# Designing a nanobody against a bacterial ThiS family protein

The target, a ThiS family protein from Bacteria: MKEPVRTTMTVRVRFFAAFRQTFGGKERIFELEEGTTLGRLLERLGDSPARRDEIFAAGEAGKPPALHPHVVVMINGENASARGGWSGELRSGDTVAVFPLMGGG

The starting nanobody, numbered sequentially along its chain: QVQLVESGGGLVQAGGSLRLSCAASGLILSIYNMGWFRQAPGKEREFVAAINRKGSTYYADSVKGRFTISRDNSKNTQYLQMNSLKPEDTAVYYCAAFVYVPGSPIGYKIYWGQGTQVTVSS

All structures and binding outcomes here are computed predictions, with no affinity measurements behind them.

## The CDR2 and CDR3 contacts

The first candidate, Y100→K in the binder's CDR3, came out level with the start in predicted affinity. The tyrosine had rested against target P69, which the lysine only grazed. Binder F47 and Y58 also lost touch with target F99 and A17, respectively. The aromatic ring seemed dispensable, and the starting design remained the current lead.

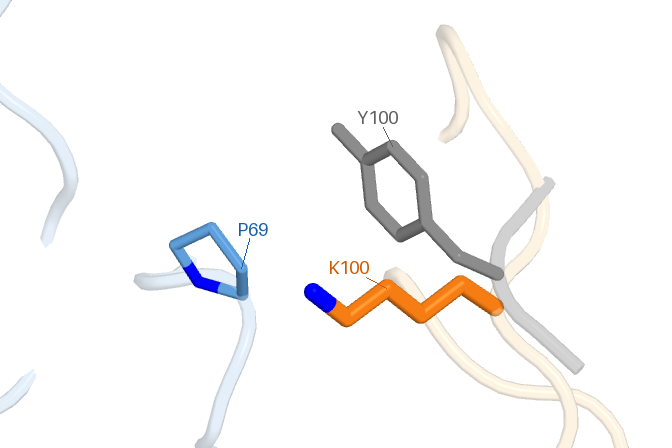
Y100→K beside target P69, with the old side chain in gray, the new one in orange and target residues in blue. Each close-up shows one of several predicted models, with close polar atoms joined by dashes; the discussion ignores those that don't recur across predictions.

Y58→E, in CDR2, made no appreciable change to predicted binding. Glutamate kept the tyrosine's contact with target A17, while binder N52 slipped away from target M102. The position could evidently accommodate a negative charge, but with no advantage the replacement was dropped.

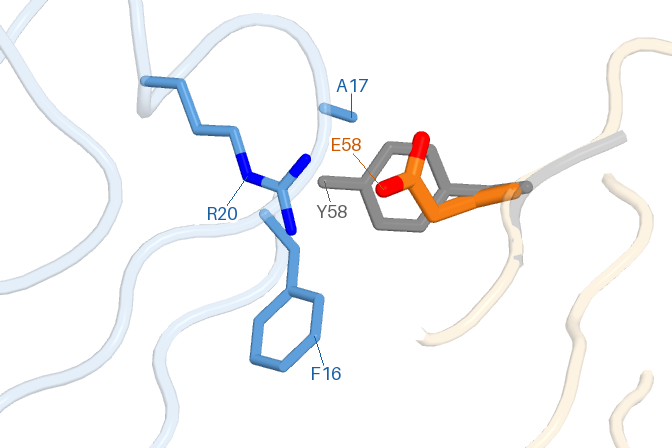
Y58→E near target F16, A17 and R20, with the old binder laid onto the new pose.

With I106→L in CDR3, engagement with the target likely held steady. Isoleucine had lain against target A80, G85 and W86; leucine kept the first two and traded W86 for S81. These equally sized hydrophobic side chains appeared interchangeable here, and isoleucine stayed.

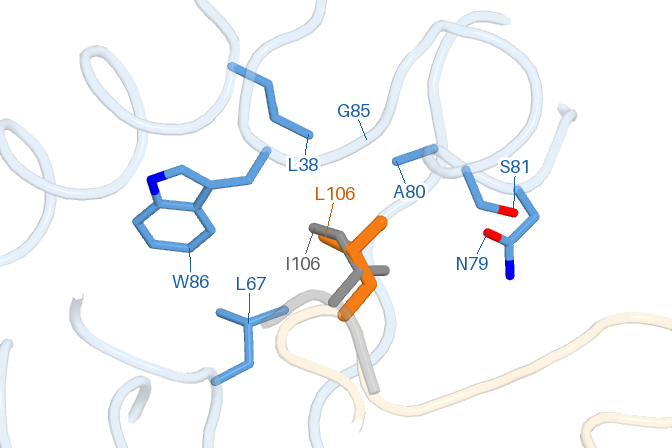
I106→L among target residues including A80, S81, G85 and W86.

Placing Y58→R in the current lead shifted predicted binding unfavorably. Tyrosine had touched target A17, but the arginine candidate could not be placed reliably, leaving no contacts to compare. Since glutamate was tolerated, the trouble may have been a positive charge in the neighborhood of target R20.

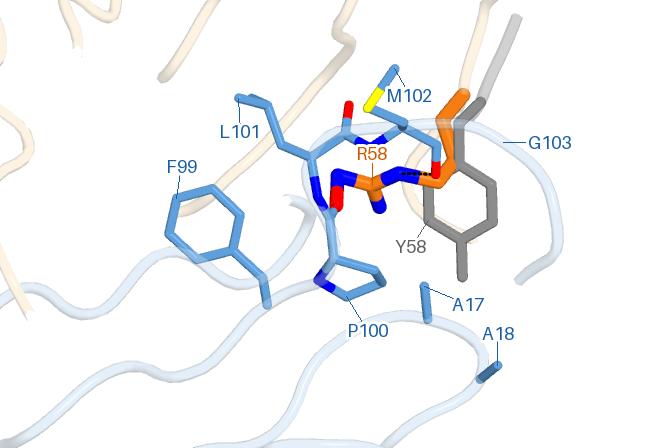
Y58→R near target A17, A18 and the F99–G103 stretch.

For F98→K, in CDR3, the prediction was a loss of affinity. Phenylalanine had covered target V72 and L101, and with lysine no dependable binding geometry emerged. Burying a charge against nonpolar side chains is costly, which plausibly explains the result.

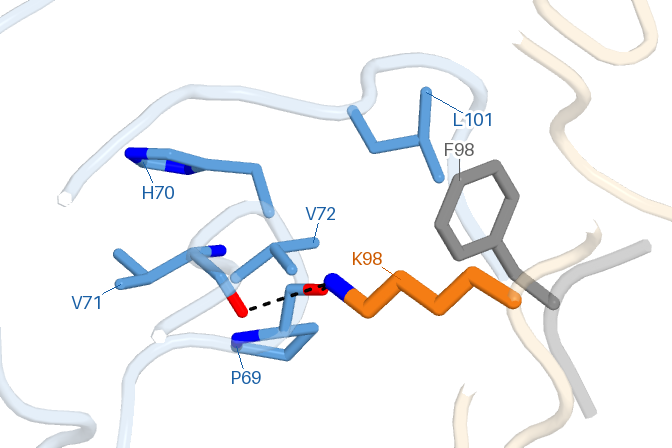
F98→K near target P69, H70, V71, V72 and L101.

Against the current lead, Y58→M ranked higher for predicted binding. Methionine kept the contact with target A17 and extended to P100 and L101, suggesting that a flexible, nonpolar chain fitted this surface better than a rigid ring. Elsewhere, the backbone of binder I110 and binder W112 gained hydrogen bonds to target N79, while binder N52 lost target M102. This candidate became the current lead.

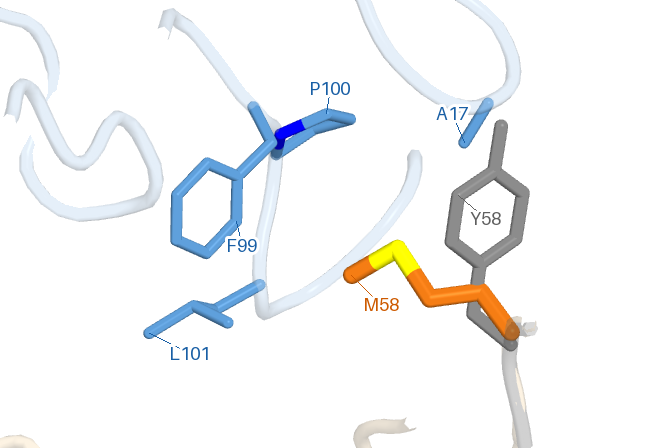
Y58→M with target A17, F99, P100 and L101, the old binder laid onto the new pose.

## The CDR3 loop along target A66–V72

G107→P left predicted affinity about level. Glycine had made no consistent contact, whereas proline settled against target L67. Binder K54 also reached target G104, and binder M58 reached target M102. The extra contacts brought no clear benefit, so the current lead stood.

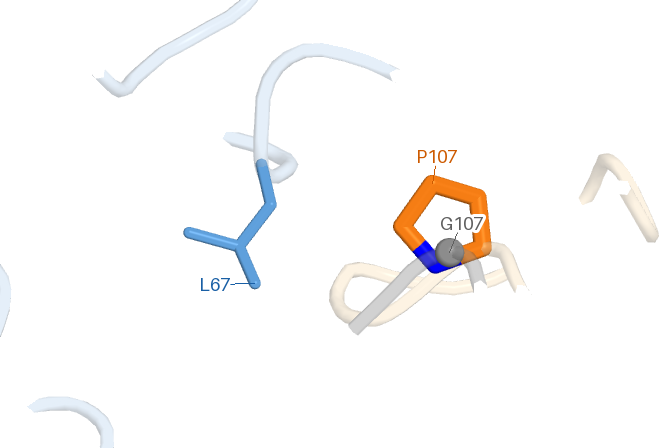
G107→P beside target L67.

Y100→R/G107→P/Y108→I gave a far better predicted binder. Arginine took over tyrosine's contact with target P69, and proline, replacing the unengaged glycine, met target L67 and P69. Binder Y108 had spread along target P69–V72 and hydrogen-bonded to the P69 backbone; isoleucine gave up that bond and touched only H70 and V72. Binder P105 gained target A66, while binder W112 lost its bond to target N79.

Proline restricts a backbone and β-branched isoleucine favors extended shapes, so the loop may have been better set for binding. No single replacement could take the credit, and proline alone had been neutral. All three were carried into the current lead.

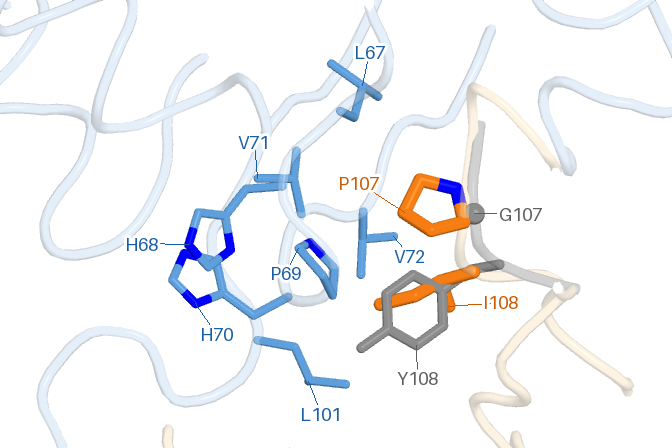
Y108→I and G107→P along target L67–V72 and L101.

The S104→N candidate's engagement with the target probably stayed the same. Serine had only brushed target A66, and asparagine found no lasting partner. Binder F98 picked up target F99 and binder I108 picked up target L101, to no clear effect. Either small polar residue seemed acceptable at this edge of CDR3, and serine was retained.

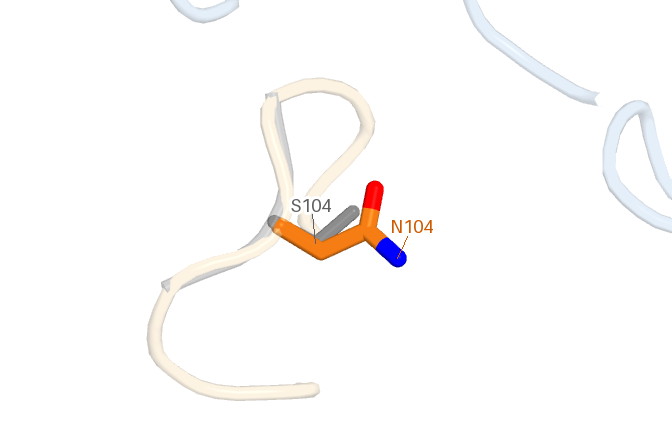
S104→N, with no target residue close enough to be drawn.

## Around target L101–G103

Introducing S56→E into CDR2 left predicted binding where it was. Serine had no regular contact, and the longer glutamate just skimmed target M102 and G103. Neither offers a positive charge to pair with, which may be why the replacement added nothing. It was not kept.

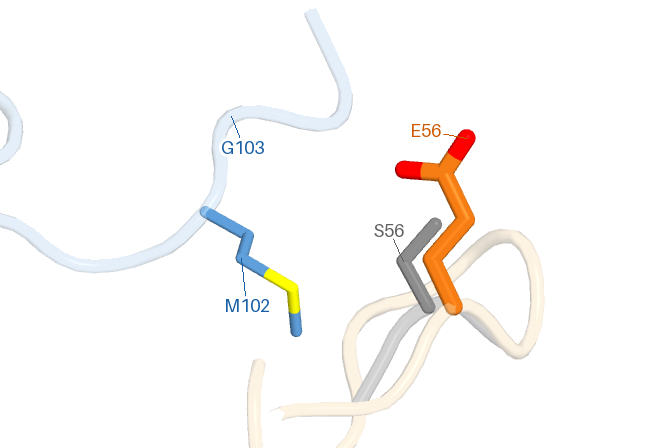
S56→E near target M102 and G103.

The forecast for F98→L was essentially unchanged affinity. Leucine held on to target L101 but no longer reached V72, and binder I108 lost target H70. Taken with the lysine result, this suggested that nonpolar character mattered more than aromaticity here. The current lead kept its phenylalanine.

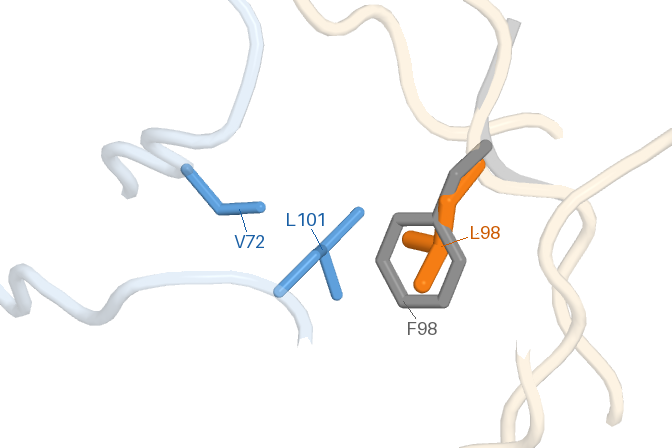
F98→L beside target V72 and L101.

## CDR3 and the face around target V72 and M74

I110→S, late in CDR3, ranked far below the current lead for predicted binding. Isoleucine had nestled against target M74 and N79 while its backbone hydrogen-bonded to N79; serine preserved only the bond. In the framework, binder F37, E44 and R45 lost their packing against target M74, N76 and G77, respectively, although E44 gained target R14. The hydrophobic side chain apparently helped seat this whole region, and the backbone bond was not enough.

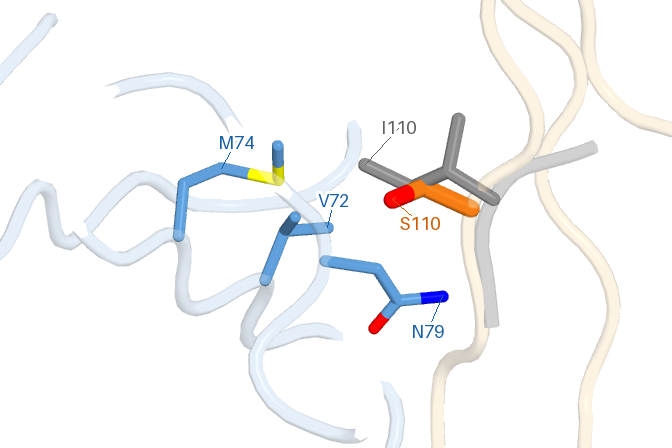
I110→S with target V72, M74 and N79.

S104→W brought a large drop in predicted affinity. Like serine, tryptophan made only glancing contact with target A66. Binder I108 exchanged target H70 for P69, and binder F47 gained target F16. These shifts did not explain so large a loss, though the tolerance for asparagine hinted that bulk was the problem.

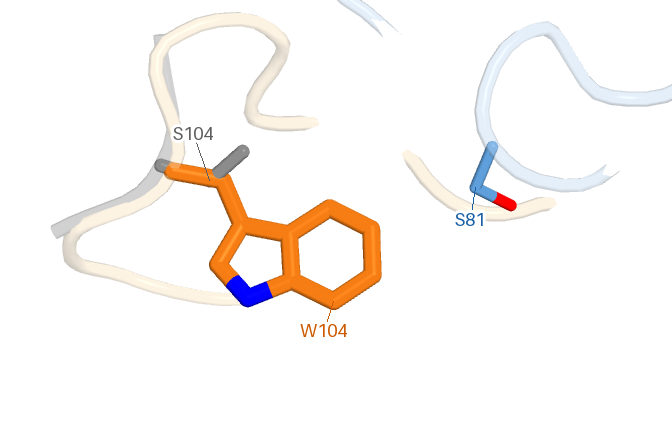
S104→W near target S81.

P107→A made a much worse predicted binder. Proline had fitted against target L67 and P69, and the alanine candidate had no reliable placement. Proline had been no better than glycine in the earlier loop, so its shape or stiffness may have become important only alongside binder R100 and I108.

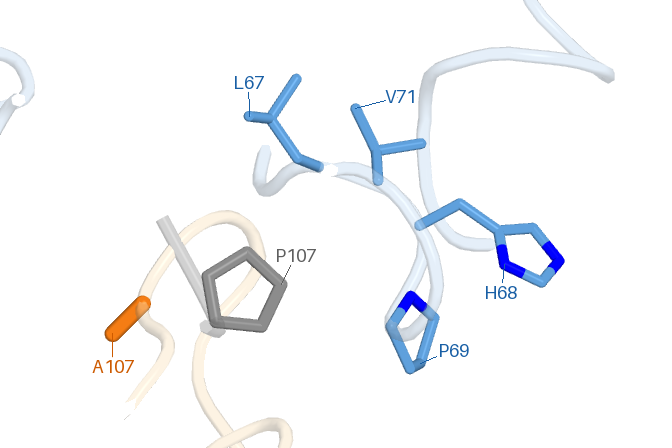
P107→A near target L67, H68, P69 and V71, with the candidate laid onto the earlier design's pose.

With F98→W, engagement with the target likely faded sharply. Tryptophan retained target L101 and lost V72, but leucine had done the same without penalty. This time, framework residues E44, R45 and F47 also lost their packing against target N76, G77 and F99, respectively. The larger ring may have levered the binder's framework away.

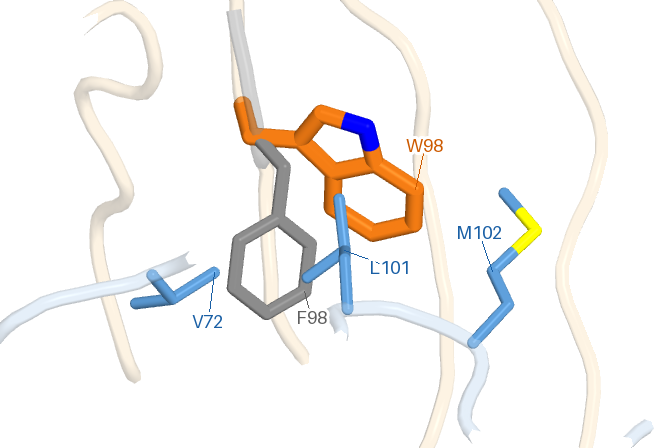
F98→W beside target V72, L101 and M102.

Putting I110→R into the current lead shifted predicted binding strongly for the worse. No trustworthy arrangement replaced isoleucine's contacts with target M74 and N79 or its backbone bond to N79. With both a small polar residue and a long charged one faring badly, the site appeared to need hydrophobic filling. Isoleucine stayed.

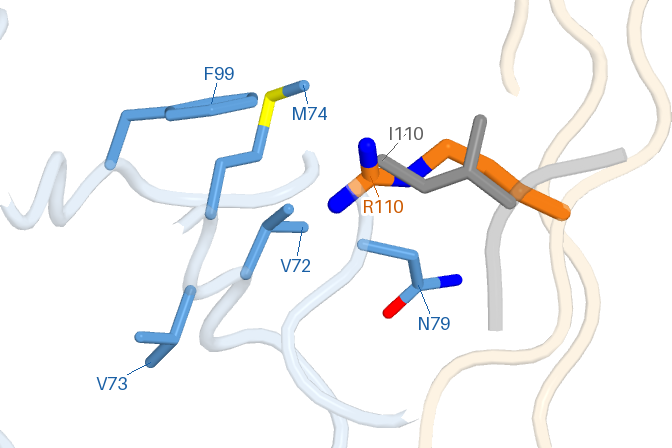
I110→R near target V72, V73, M74, N79 and F99.

## CDR2 at the target's tail, and the CDR3 loop

For N52→L, in CDR2, the predicted outcome was a gain in affinity. Asparagine had hardly reached target M102, whereas leucine lay against both L101 and M102. Binder S56 gained target G103, and binder I106 lost target L67. Exchanging a polar amide for a similarly sized hydrocarbon probably suited this greasy stretch, and the candidate became the current lead.

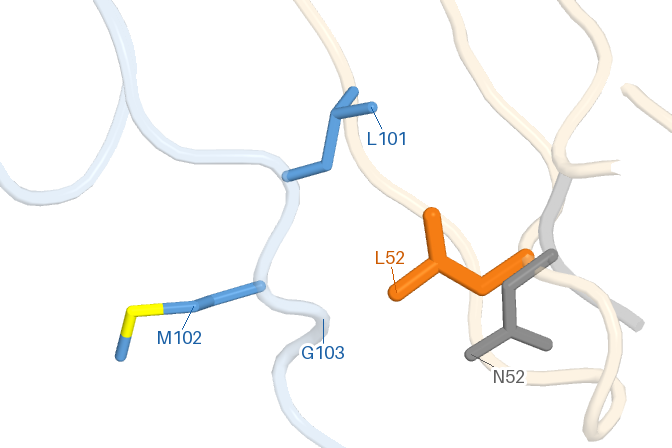
N52→L with target L101, M102 and G103.

Compared with that lead, L52→W/P105→A/I108→L ranked far lower for predicted binding. Tryptophan added target G103 to leucine's L101 and M102. Alanine kept proline's contact with target W86 and its backbone hydrogen bond to L67, but lost A66. At binder position 108, leucine touched target H70 and V72, as isoleucine had.

Elsewhere, binder R100 gained a hydrogen bond to target H70, and binder I106 regained target L67. Binder R45 lost its bond to the target G77 backbone, while binder S56 and M58 lost target G103 and L101, respectively. Crowding in CDR2 or a looser CDR3 could have been responsible, but the three effects could not be separated. None of the replacements was kept.

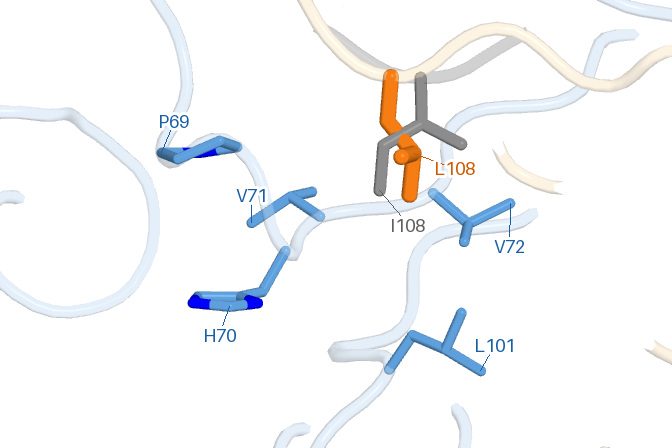
I108→L near target P69, H70, V71, V72 and L101.

## The whole interface

The best design carried N52→L/Y58→M/Y100→R/G107→P/Y108→I. It ranked far above the start for predicted binding, and its interface was modelled with confidence.

Its sequence: QVQLVESGGGLVQAGGSLRLSCAASGLILSIYNMGWFRQAPGKEREFVAAILRKGSTMYADSVKGRFTISRDNSKNTQYLQMNSLKPEDTAVYYCAAFVRVPGSPIPIKIYWGQGTQVTVSS

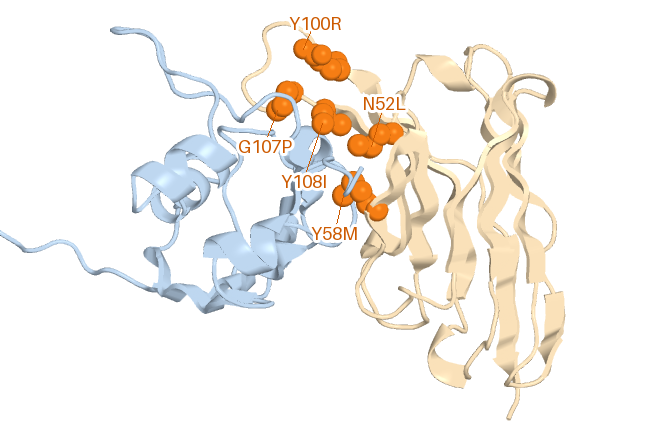
The final complex, with the target in pale blue, the binder in pale orange and side chains that differ from the start as orange spheres.

The predictions favor medium-sized nonpolar side chains over this target's hydrophobic surface. In CDR2, that means leucine at 52 and methionine at 58, against target L101 and M102. Binder position 98 takes phenylalanine or leucine beside target L101. Position 110 favors isoleucine, which covers target V72 and M74 while its backbone bonds to N79.

In the CDR3 loop, the models favor R100, P107 and I108 as a set, with the proline against target L67 and P69 and the isoleucine against H70 and V72. Binder P105 supplies a backbone bond to target L67 and joins binder I106 against target W86.

The framework contributes too, although its residues were never varied. Binder F37, F47 and W112 cover target M74 and F99. Salt bridges link binder E44 to target R12 and R14, binder E46 to target R14, binder R45 to target E78, and binder D61 to target R20.

The replacements to avoid, according to the predictions, are arginine at binder position 58, lysine at 98, tryptophan at 98 or 104, serine or arginine at 110, and alanine at 107 in the remodelled loop. Extra contacts alone did not ensure better predicted binding: this target seems to favor nonpolar side chains sized to fit, with the backbone bonds and framework contacts left intact.